# Reshaping a nanobody against phosphoribosyl-ATP pyrophosphatase

The starting design was a 117-residue nanobody set against the helices and an adjoining loop of bacterial phosphoribosyl-ATP pyrophosphatase, an enzyme of histidine biosynthesis. All structures and outcomes here are computed predictions, untested by experiment.

Target sequence: MDIIKELYSVILDRQKNPEEGSYTNYLLGKGTEKICKKVGEEAVETAIAAAKGNKSEVIAEIADLEYHVLVLMADMGITLDDVEKELRSRR

Starting design: QLQLVESGGGLVQAGGSLRLSCTASGSLSDMGWFRQGPGKEREFVAYISRSGRNTYYADSVKGRFTISRDNAKNTLYLQMNSLKSEDTAVYYCAADTGLTPDRYGVWGKGTRVTVSS

Folding the sequences together gives this model.
């Protein structure tokens, strides 16, 4: 959990302090449509890895998917607390 | 400590092609190519993710350059086609060392590319 908060914090820092050659800044600069396409791609890659039965690939694809979802959240101004609140509300 | 060594640079005529290689002493992370031309600041050229599925290029090289990787050989490549005099530079490979794919903390010594008109 701390690593996800750390990752999101780094993404937010990159949004505020852009750097040349940053893939995060490339995605944020392209905007929501591009970011959404990458989220969809990584979700599909996760499913493919799972269908092949390759656990190590699934883990890598989940990490890639989580990263891109966090970039989408930063792009839209959605916080980790927003998502946590939604999940807690389903109890 | 991860070490990166570029090779494949040289003298080529405009319109020609070169393939640069970057060999790492260990496993590759997210990688990039940068270049520094005479009297210019170092600039971004291309990026490739650890898996190889995510790439992007500076506008100046898009359509002419292709970044690729062979993780089994710990080697990064840059295929440069349709070279122009403006592509003359020292080319550096760089490795990401951060949580996000854009903290280039390890750099090679560079390989020189000269494009003659």
């Amino acid at each position: 959990m701390d690593i996800i908060k750390e990752l999101y914090s780094v993404i937010l820092d990159r949004q505020k302090n852009p750097e040349e050659g940053s893939y995060t800044n490339y995605l944020l600069g392209k905007g929501t449509e591009k970011i959404c396409k990458k989220v969809g791609e990584e979700a599909v890659e996760t499913a493919i890895a799972a269908a092949k039965g390759n656990k190590s690939e699934v883990i890598a694809e989940i990490a890639d998917l989580e990263y891109h979802v966090l970039v989408l959240m930063a792009d839209m101004g959605i916080t980790l607390d927003d998502v946590e609140k939604e999940l807690r509300s389903r109890r | 400590q991860l070490q990166l060594v570029e090779s494949g640079g040289g003298l080529v005529q405009a319109g020609g092609s070169l393939r640069l290689s970057c060999t790492a002493s260990g496993s590759l992370s997210d990688m990039g190519w940068f270049r520094q031309g005479p009297g210019k600041e170092r600039e971004f050229v291309a990026y490739i993710s650890r898996s190889g599925r995510n790439t992007y290029y500076a506008d100046s090289v898009k359509g002419r350059f292709t970044i690729s990787r062979d993780n089994a050989k710990n080697t990064l490549y840059l295929q440069m086609n349709s070279l122009k005099s403006e592509d003359t530079a020292v080319y550096y490979c760089a490795a990401d060392t951060g949580l996000t794919p854009d903290r280039y903390g390890v750099w090679g010594k560079g390989t020189r590319v000269t494009v003659s008109s």

Numbering is sequential along each chain, with no antibody scheme. The binder's Tyr47, Asn54 and Tyr56 gathered around target Tyr23, while its Arg53 formed salt bridges with target Glu42, Glu61 and Asp64. Binder Leu99, Thr100 and Pro101 lay along a largely nonpolar surface, and Asp102 paired with target Arg14.

Each variant was built on, and compared with, the best design so far, called the parent sequence.

## p.Tyr47Phe and p.Arg103Ser

After p.Tyr47Phe and p.Arg103Ser, predicted affinity for the target was higher. Binder Phe47 still rested against target Tyr23. Binder Arg103 had placed a positive charge near target Arg14, whereas serine hydrogen-bonded to it. Relieved repulsion may have helped, though neither replacement was tried alone. Both were carried forward.

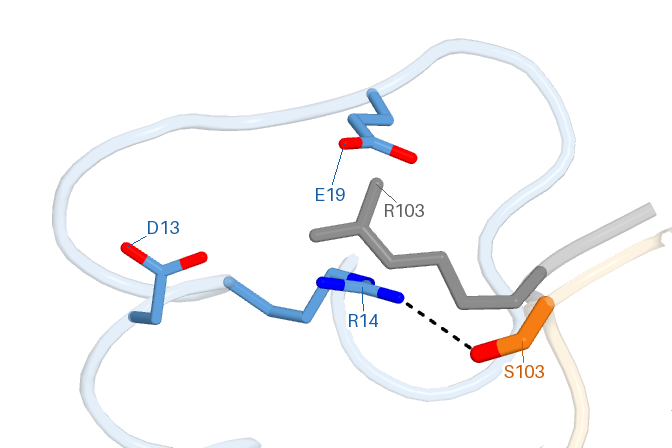
The p.Arg103Ser site, with the old side chain gray, the new one orange, and target Asp13, Arg14 and Glu19 blue. Only one of the repeated predictions is pictured each time, with dashes for its possible hydrogen bonds; only those that persist from model to model count as bonds in the text.

## p.Tyr56Gln and p.Asp102Trp

Next to the parent sequence, the p.Tyr56Gln and p.Asp102Trp variant was predicted to bind far worse. It could not be placed reliably on the target. Tryptophan cannot reproduce binder Asp102's salt bridge to target Arg14, and glutamine lacks the ring that had met target Gly21, Tyr23 and Tyr26. Either loss could have mattered.

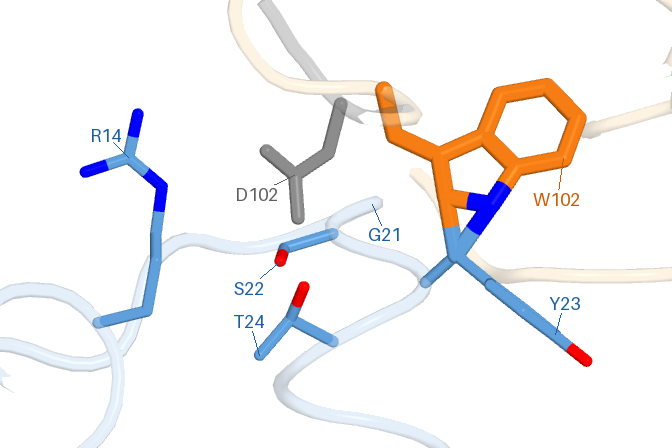
The p.Asp102Trp replacement beside target Arg14, Ser22 and Thr24.

## p.Thr55Phe and p.Tyr104Val

Per the model, p.Thr55Phe with p.Tyr104Val probably lowered affinity sharply. No dependable binding arrangement emerged. Binder Thr55 had only grazed target Tyr26, while Tyr104 had hydrogen-bonded to the backbone of target Gly21. Valine's side chain cannot make that bond, but new bulk at position 55 might also have contributed.

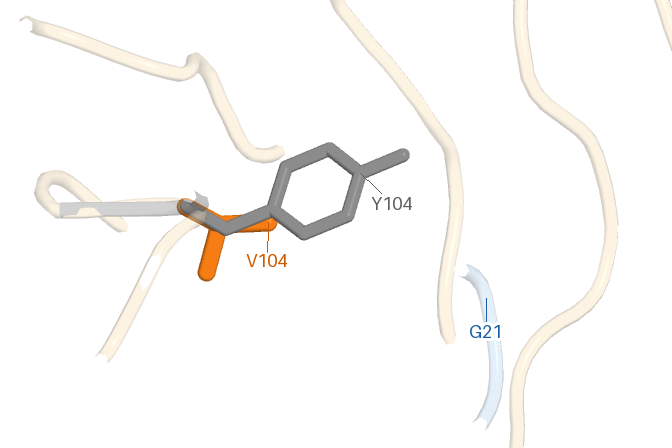
The p.Tyr104Val replacement near target Gly21, with the variant laid onto the earlier design's pose.

## p.Asn54Asp and p.Tyr56Ile

The variant with p.Asn54Asp and p.Tyr56Ile showed a computed gain in affinity. Binder Asn54 had hydrogen-bonded to target Tyr23, Lys38 and Glu42. Aspartate instead formed a salt bridge with Lys38, perhaps offsetting its closeness to the target's negative Glu41 and Glu42. Binder Ile56 gave up contact with target Gly21 but still met Tyr23 and Tyr26. Both replacements joined the parent sequence.

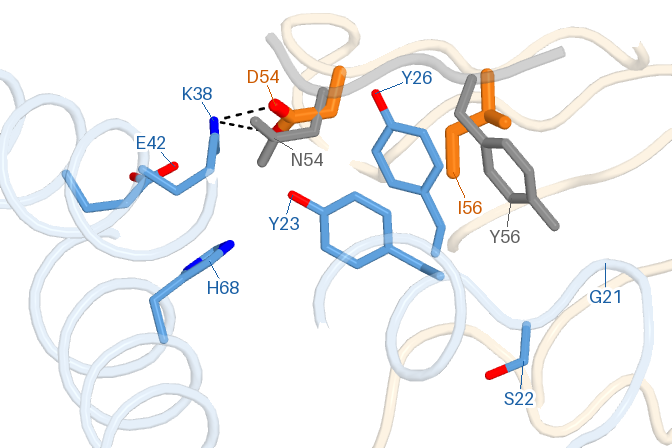
The p.Asn54Asp and p.Tyr56Ile replacements among target Tyr23, Tyr26, Lys38 and Glu42.

## p.Arg50Trp, p.Asp96Ser and p.Thr100Leu

Under p.Arg50Trp, p.Asp96Ser and p.Thr100Leu, the modelled interface became much stronger. Binder Arg50 had made no lasting contact, but tryptophan lay against target Ala60, Glu61 and Asp64 and hydrogen-bonded to Asp64. Binder Leu100 kept threonine's contacts with target Val10 and Tyr67 and added Ile11 and Arg14.

Both larger contact patches plausibly helped by burying more surface, though their shares cannot be separated. Binder position 96 had no steady partner on the target before or after. All three replacements were kept.

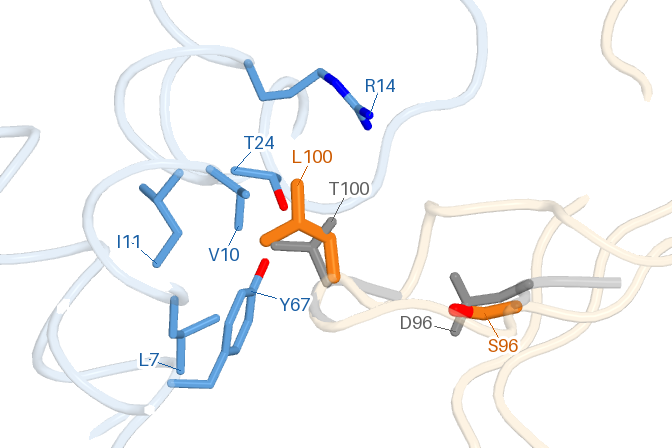
The p.Thr100Leu and p.Asp96Ser replacements, with target Val10, Ile11, Arg14 and Tyr67.

## p.Asp54Trp and p.Leu100Gly

After p.Asp54Trp and p.Leu100Gly, predicted affinity was far lower. Binder Trp54 touched target Lys38 and Glu42 but offered no salt bridge. Glycine, having no side chain, surrendered leucine's packing and merely brushed target Leu7. Binder Trp50 also lost some packing, and a new hydrogen bond from Ser103 to target Arg14 evidently did not compensate.

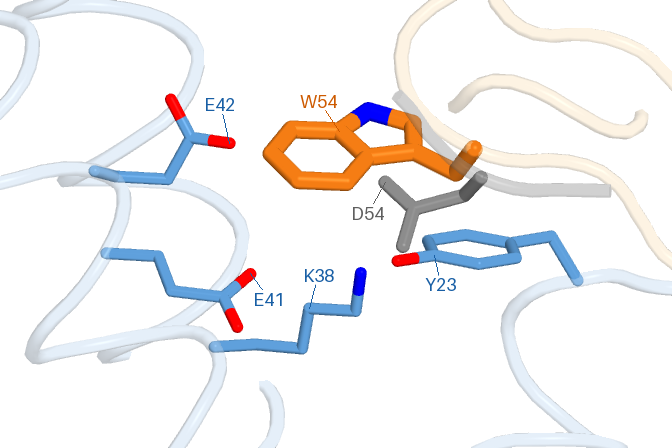
The p.Asp54Trp replacement beside target Tyr23, Lys38, Glu41 and Glu42.

## p.Phe47Val, p.Leu100Tyr and p.Tyr104Leu

Compared with the parent sequence, the variant carrying p.Phe47Val, p.Leu100Tyr and p.Tyr104Leu was expected to bind far worse. Its placement was too uncertain to read contacts from. Valine may have been too short to reach target Tyr23, or tyrosine too large for leucine's site. Binder Tyr104 had by now only skimmed target Gly21.

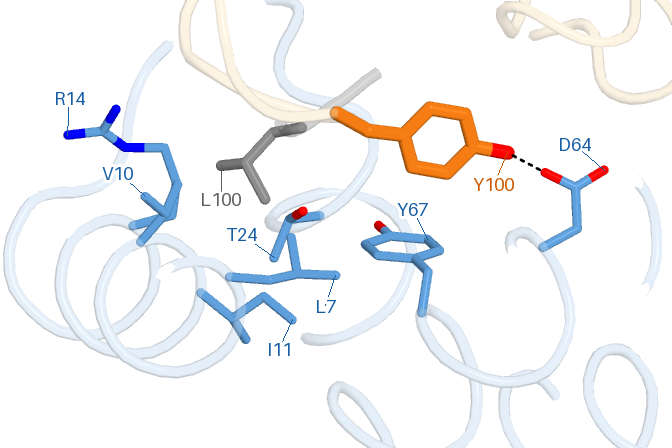
The p.Leu100Tyr replacement amid target Val10, Ile11, Arg14 and Tyr67.

## p.Phe47Ile, p.Ile56Trp and p.Asp102Gln

The model suggested that p.Phe47Ile, p.Ile56Trp and p.Asp102Gln greatly lowered affinity. It found no convincing fit for the complex. Binder Asp102 had paired with target Arg14 and hydrogen-bonded along Ser22, Tyr23 and Thr24, a network that longer, neutral glutamine might not sustain. The other replacements reshaped two side chains flanking target Tyr23, so the cause remained open.

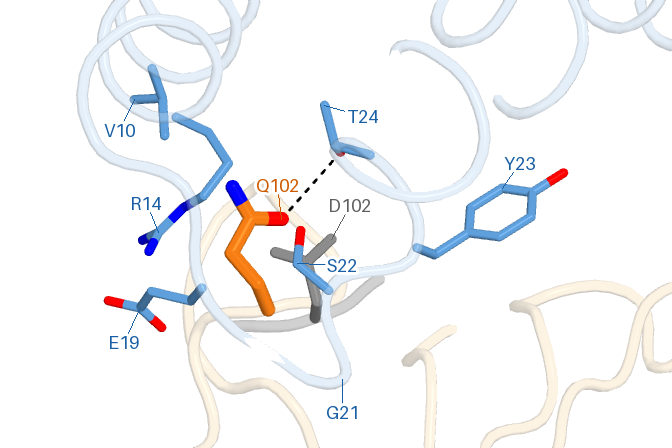
The p.Asp102Gln replacement with target Arg14, Ser22, Tyr23 and Thr24.

## p.Pro101Thr and p.Ser103Arg

For p.Pro101Thr with p.Ser103Arg, the prediction was a large loss in affinity. Binder Pro101 had nestled against target Tyr23 and Tyr67, whereas threonine scarcely reached Thr24 and Tyr67. Binder Arg103, like serine, made only glancing contact. Between them, Asp102 lost its hydrogen bonds to target Tyr23 and Thr24, suggesting that proline's rigidity may have helped position it.

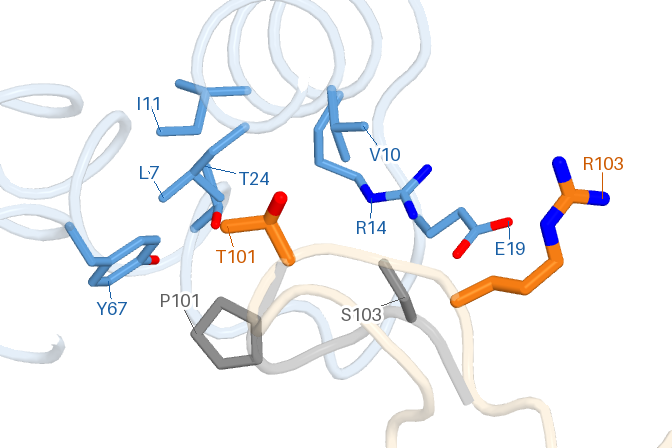
The p.Pro101Thr and p.Ser103Arg replacements near target Arg14, Glu19, Thr24 and Tyr67, with the old binder laid onto the new pose.

## p.Trp50Lys and p.Arg53Tyr

With p.Trp50Lys and p.Arg53Tyr, the modelled interface became much weaker. Binder Arg53 had bridged to target Glu42, Glu45, Glu61 and Asp64, with Trp50 packed alongside. Neither new residue engaged the target consistently. Lys50 thus resembled the original arginine: positive charge alone seemed insufficient at that position, despite the nearby acids.

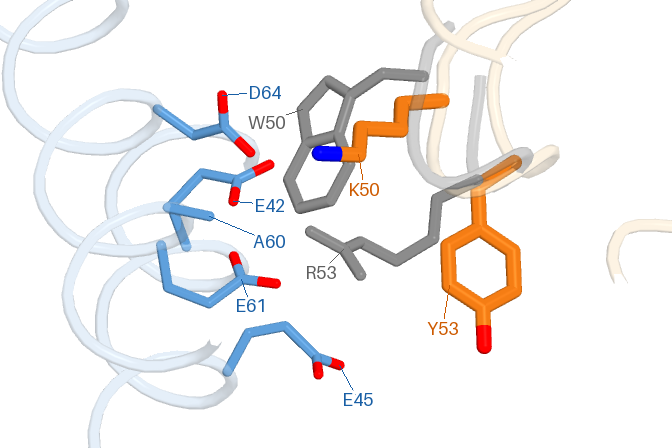
The p.Arg53Tyr and p.Trp50Lys replacements with target Glu42, Glu45, Glu61 and Asp64.

## p.Trp50His and p.Asp54Phe

After p.Trp50His and p.Asp54Phe, computed affinity was much lower. Binder His50 still touched and hydrogen-bonded to target Asp64, but its smaller ring missed Ala60 and Glu61. Binder Phe54 leaned on target Lys38 and Glu42 without a charge to pair. Those losses apparently outweighed a new bond from the backbone of binder Asp102 to target Arg14.

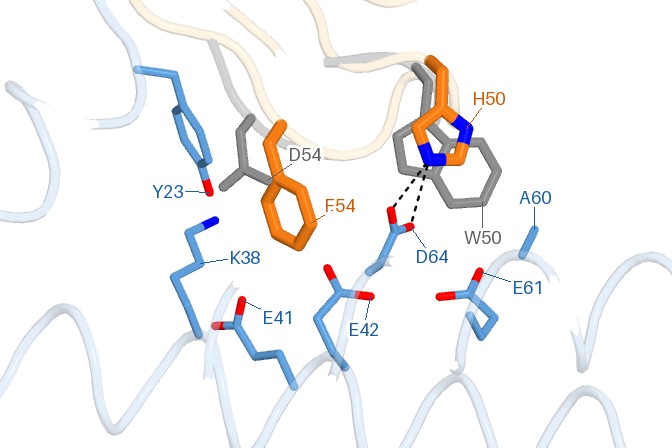
The p.Asp54Phe and p.Trp50His replacements beside target Lys38, Glu42, Ala60, Glu61 and Asp64.

## p.Arg53Asn and p.Pro101Ile

Next to the parent sequence, the p.Arg53Asn and p.Pro101Ile variant bound far worse in the model. Short, neutral asparagine lost all of arginine's salt bridges and hardly reached target Glu45. Binder Ile101 preserved proline's packing partners, although neighbouring Leu100 lost target Ile11. The missing charge pairs seem the likelier explanation, but were not tested separately.

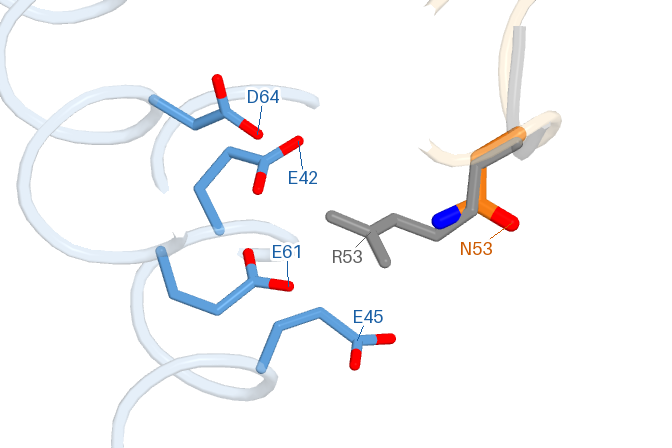
The p.Arg53Asn replacement facing target Glu42, Glu45, Glu61 and Asp64.

## p.Phe47Tyr and p.Ile56Tyr

Per the model, p.Phe47Tyr and p.Ile56Tyr probably reduced affinity. The two restored tyrosines kept the existing packing, and binder Tyr56 added hydrogen bonds to the target backbone at Gly21, Ser22 and Tyr23. These contacts do not explain the decline, a reminder that extra hydrogen bonds need not improve a design.

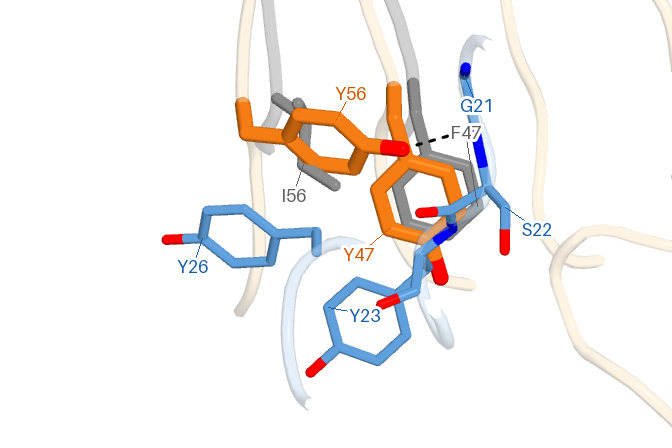
The p.Ile56Tyr and p.Phe47Tyr replacements around target Gly21, Ser22, Tyr23 and Tyr26.

## p.Phe47Tyr and p.Asp54Ser

The variant combining p.Phe47Tyr and p.Asp54Ser registered a predicted loss in affinity. Binder Tyr47 stayed against target Tyr23. Serine hydrogen-bonded to target Tyr23 and Lys38 in place of aspartate's salt bridge, and binder Arg53 lost its bridge to target Asp64. Reduced charge pairing is one plausible reason.

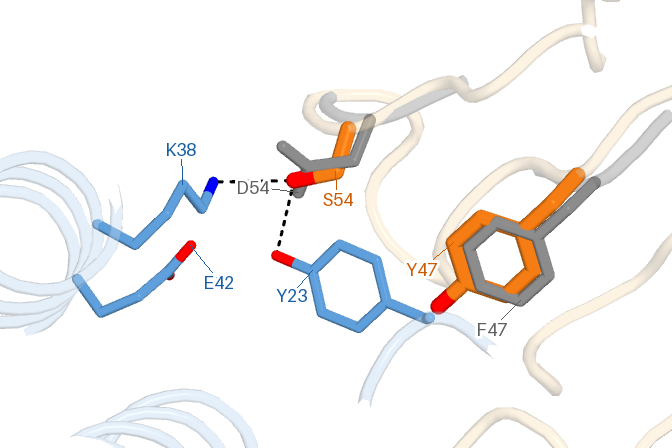
The p.Asp54Ser and p.Phe47Tyr replacements near target Tyr23, Lys38 and Glu42.

## p.Asp54Asn and p.Ile56Tyr

Under p.Asp54Asn and p.Ile56Tyr, the interface was predicted to weaken. Binder Asn54 traded the salt bridge for hydrogen bonds, and Tyr56 rested on target Gly21 and Tyr26 but left Tyr23. Binder Trp50 also lost its hold on target Asp64. The result agreed with the earlier gain from the opposite pair of replacements.

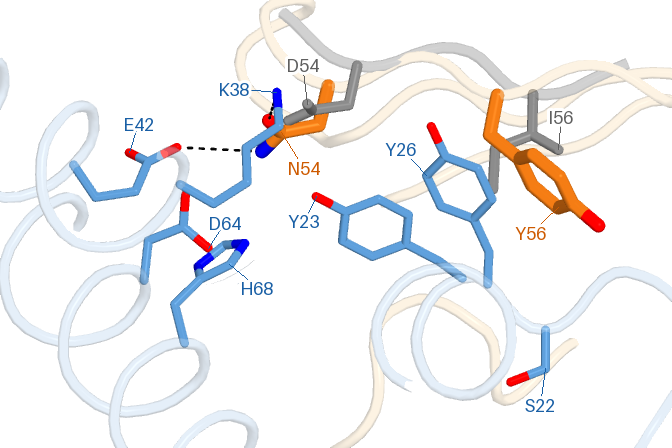
The p.Asp54Asn and p.Ile56Tyr replacements with target Tyr23, Tyr26, Lys38 and Glu42.

## p.Met31Ala, p.Phe47Tyr and p.Ile56Tyr

After p.Met31Ala, p.Phe47Tyr and p.Ile56Tyr, expected affinity was lower. Binder position 31 made no sustained target contact in either form. Both tyrosines met target Tyr23, and Tyr56 again bonded to the target loop's backbone. The outcome resembled that of the tyrosine pair alone and was equally unexplained by contacts.

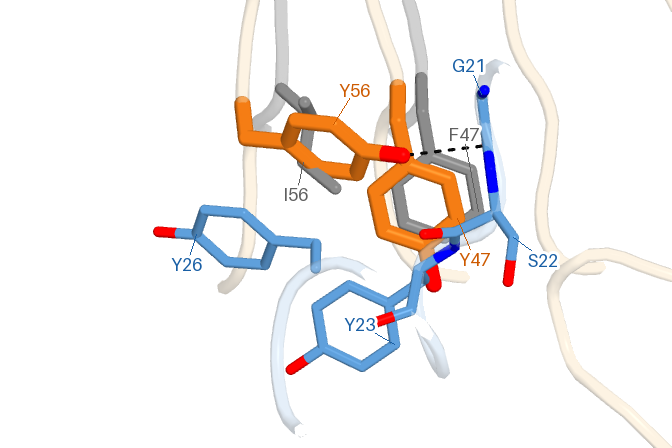
The p.Ile56Tyr and p.Phe47Tyr replacements beside target Gly21, Ser22, Tyr23 and Tyr26.

## p.Phe47Tyr, p.Ile56Tyr and p.Leu100Tyr

Against the parent sequence, the p.Phe47Tyr, p.Ile56Tyr and p.Leu100Tyr variant was predicted to bind far worse. The first two replacements had cost less on their own, which points to position 100 for the further drop. Binder Tyr100 hydrogen-bonded to target Arg14 and kept Val10, but lost Ile11 and Tyr67. Branched leucine apparently fitted this patch better than a long, polar-tipped ring.

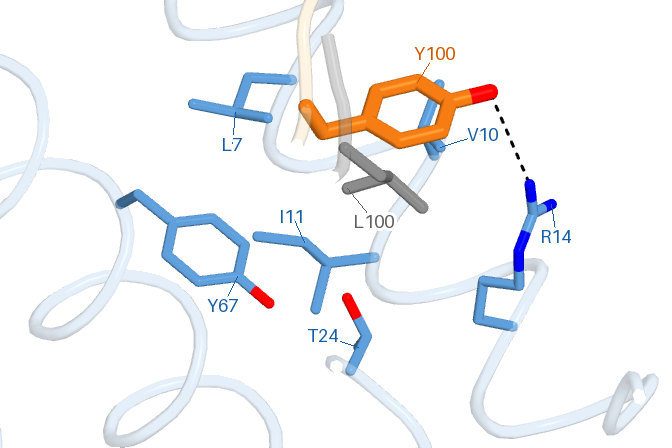
The p.Leu100Tyr replacement near target Val10, Ile11, Arg14 and Tyr67.

## p.Arg53Asn and p.Asp54Arg

For p.Arg53Asn with p.Asp54Arg, the computed result was a large loss in affinity. Binder Asn53 only grazed the acidic patch. Binder Arg54 picked up salt bridges to target Glu42 and Asp64, but the bridges to Glu45, Glu61 and Lys38 were gone. An arginine one position along seemed unable to substitute for the parent's arrangement of charges.

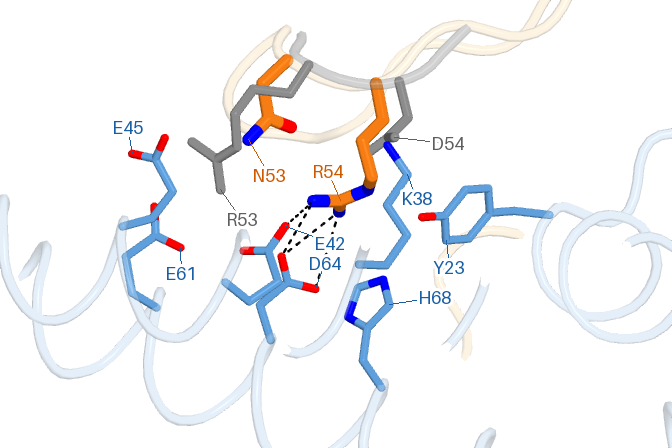
The p.Asp54Arg and p.Arg53Asn replacements among target Lys38, Glu42, Glu45, Glu61 and Asp64.

## p.Trp50Arg and p.Leu100Tyr

Under p.Trp50Arg and p.Leu100Tyr, the modelled interface became far weaker. Binder Arg50 again found no stable partner, forfeiting tryptophan's contacts. Binder Tyr100 bonded to target Arg14 but retained only Val10 of leucine's packing partners, and binder Asp102 lost a hydrogen bond to target Thr24. Poorer packing at both sites probably contributed.

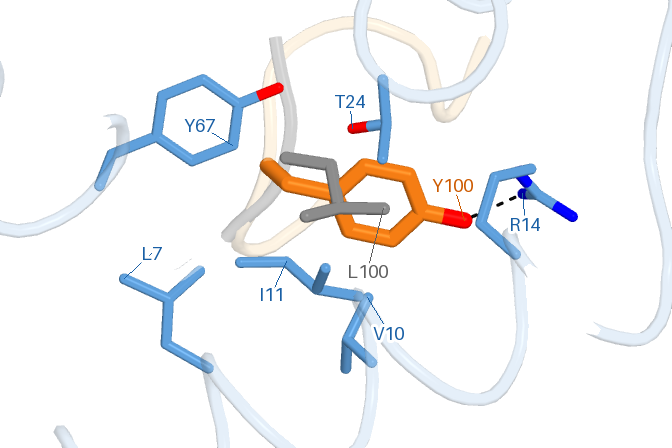
The p.Leu100Tyr replacement with target Val10, Ile11, Arg14, Thr24 and Tyr67.

## What this target wants from a binder

The best design came from the fifth variant and was predicted to bind far better than the start, with a confidently modelled interface. It carried p.Tyr47Phe, p.Arg50Trp, p.Asn54Asp, p.Tyr56Ile, p.Asp96Ser, p.Thr100Leu and p.Arg103Ser.

Final design: QLQLVESGGGLVQAGGSLRLSCTASGSLSDMGWFRQGPGKEREFVAFISWSGRDTIYADSVKGRFTISRDNAKNTLYLQMNSLKSEDTAVYYCAASTGLLPDSYGVWGKGTRVTVSS

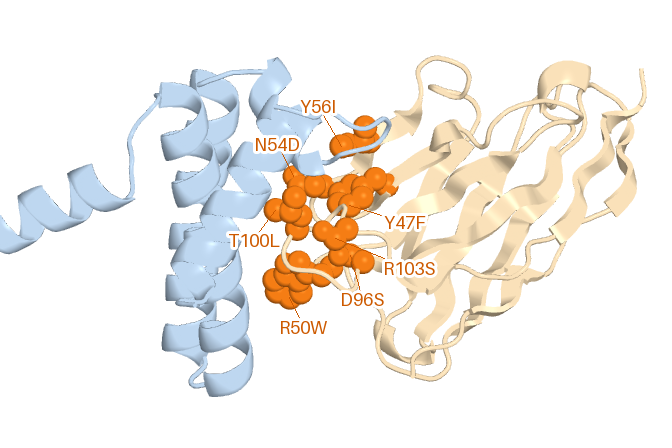
The whole final complex, with the target pale blue, the binder pale orange and side chains that differ from the start as orange spheres.

The predictions favored precisely placed charges on the binder: Arg53 facing the target's acidic patch, Asp54 beside target Lys38, and Asp102 linking target Arg14 with Ser22 through Thr24. Neutral Ser103 avoided a like charge near that arginine.

They also favored well-fitted nonpolar side chains. Binder Trp50 covered target Ala60, Glu61 and Asp64, while binder Phe47 and Ile56 flanked target Tyr23. The binder's Leu99, Leu100 and Pro101 spanned the target's first helix and Tyr67, and its Phe44 met target Glu20 and Gly21. Phe44 and Leu99 were never varied.

Because replacements came in groups, most single-position preferences remain inferences. With that caution, the predictions argued against removing the charges at binder positions 53, 54 or 102, replacing Trp50 or Pro101, putting glycine or tyrosine at 100, or restoring tyrosines at 47 and 56 together.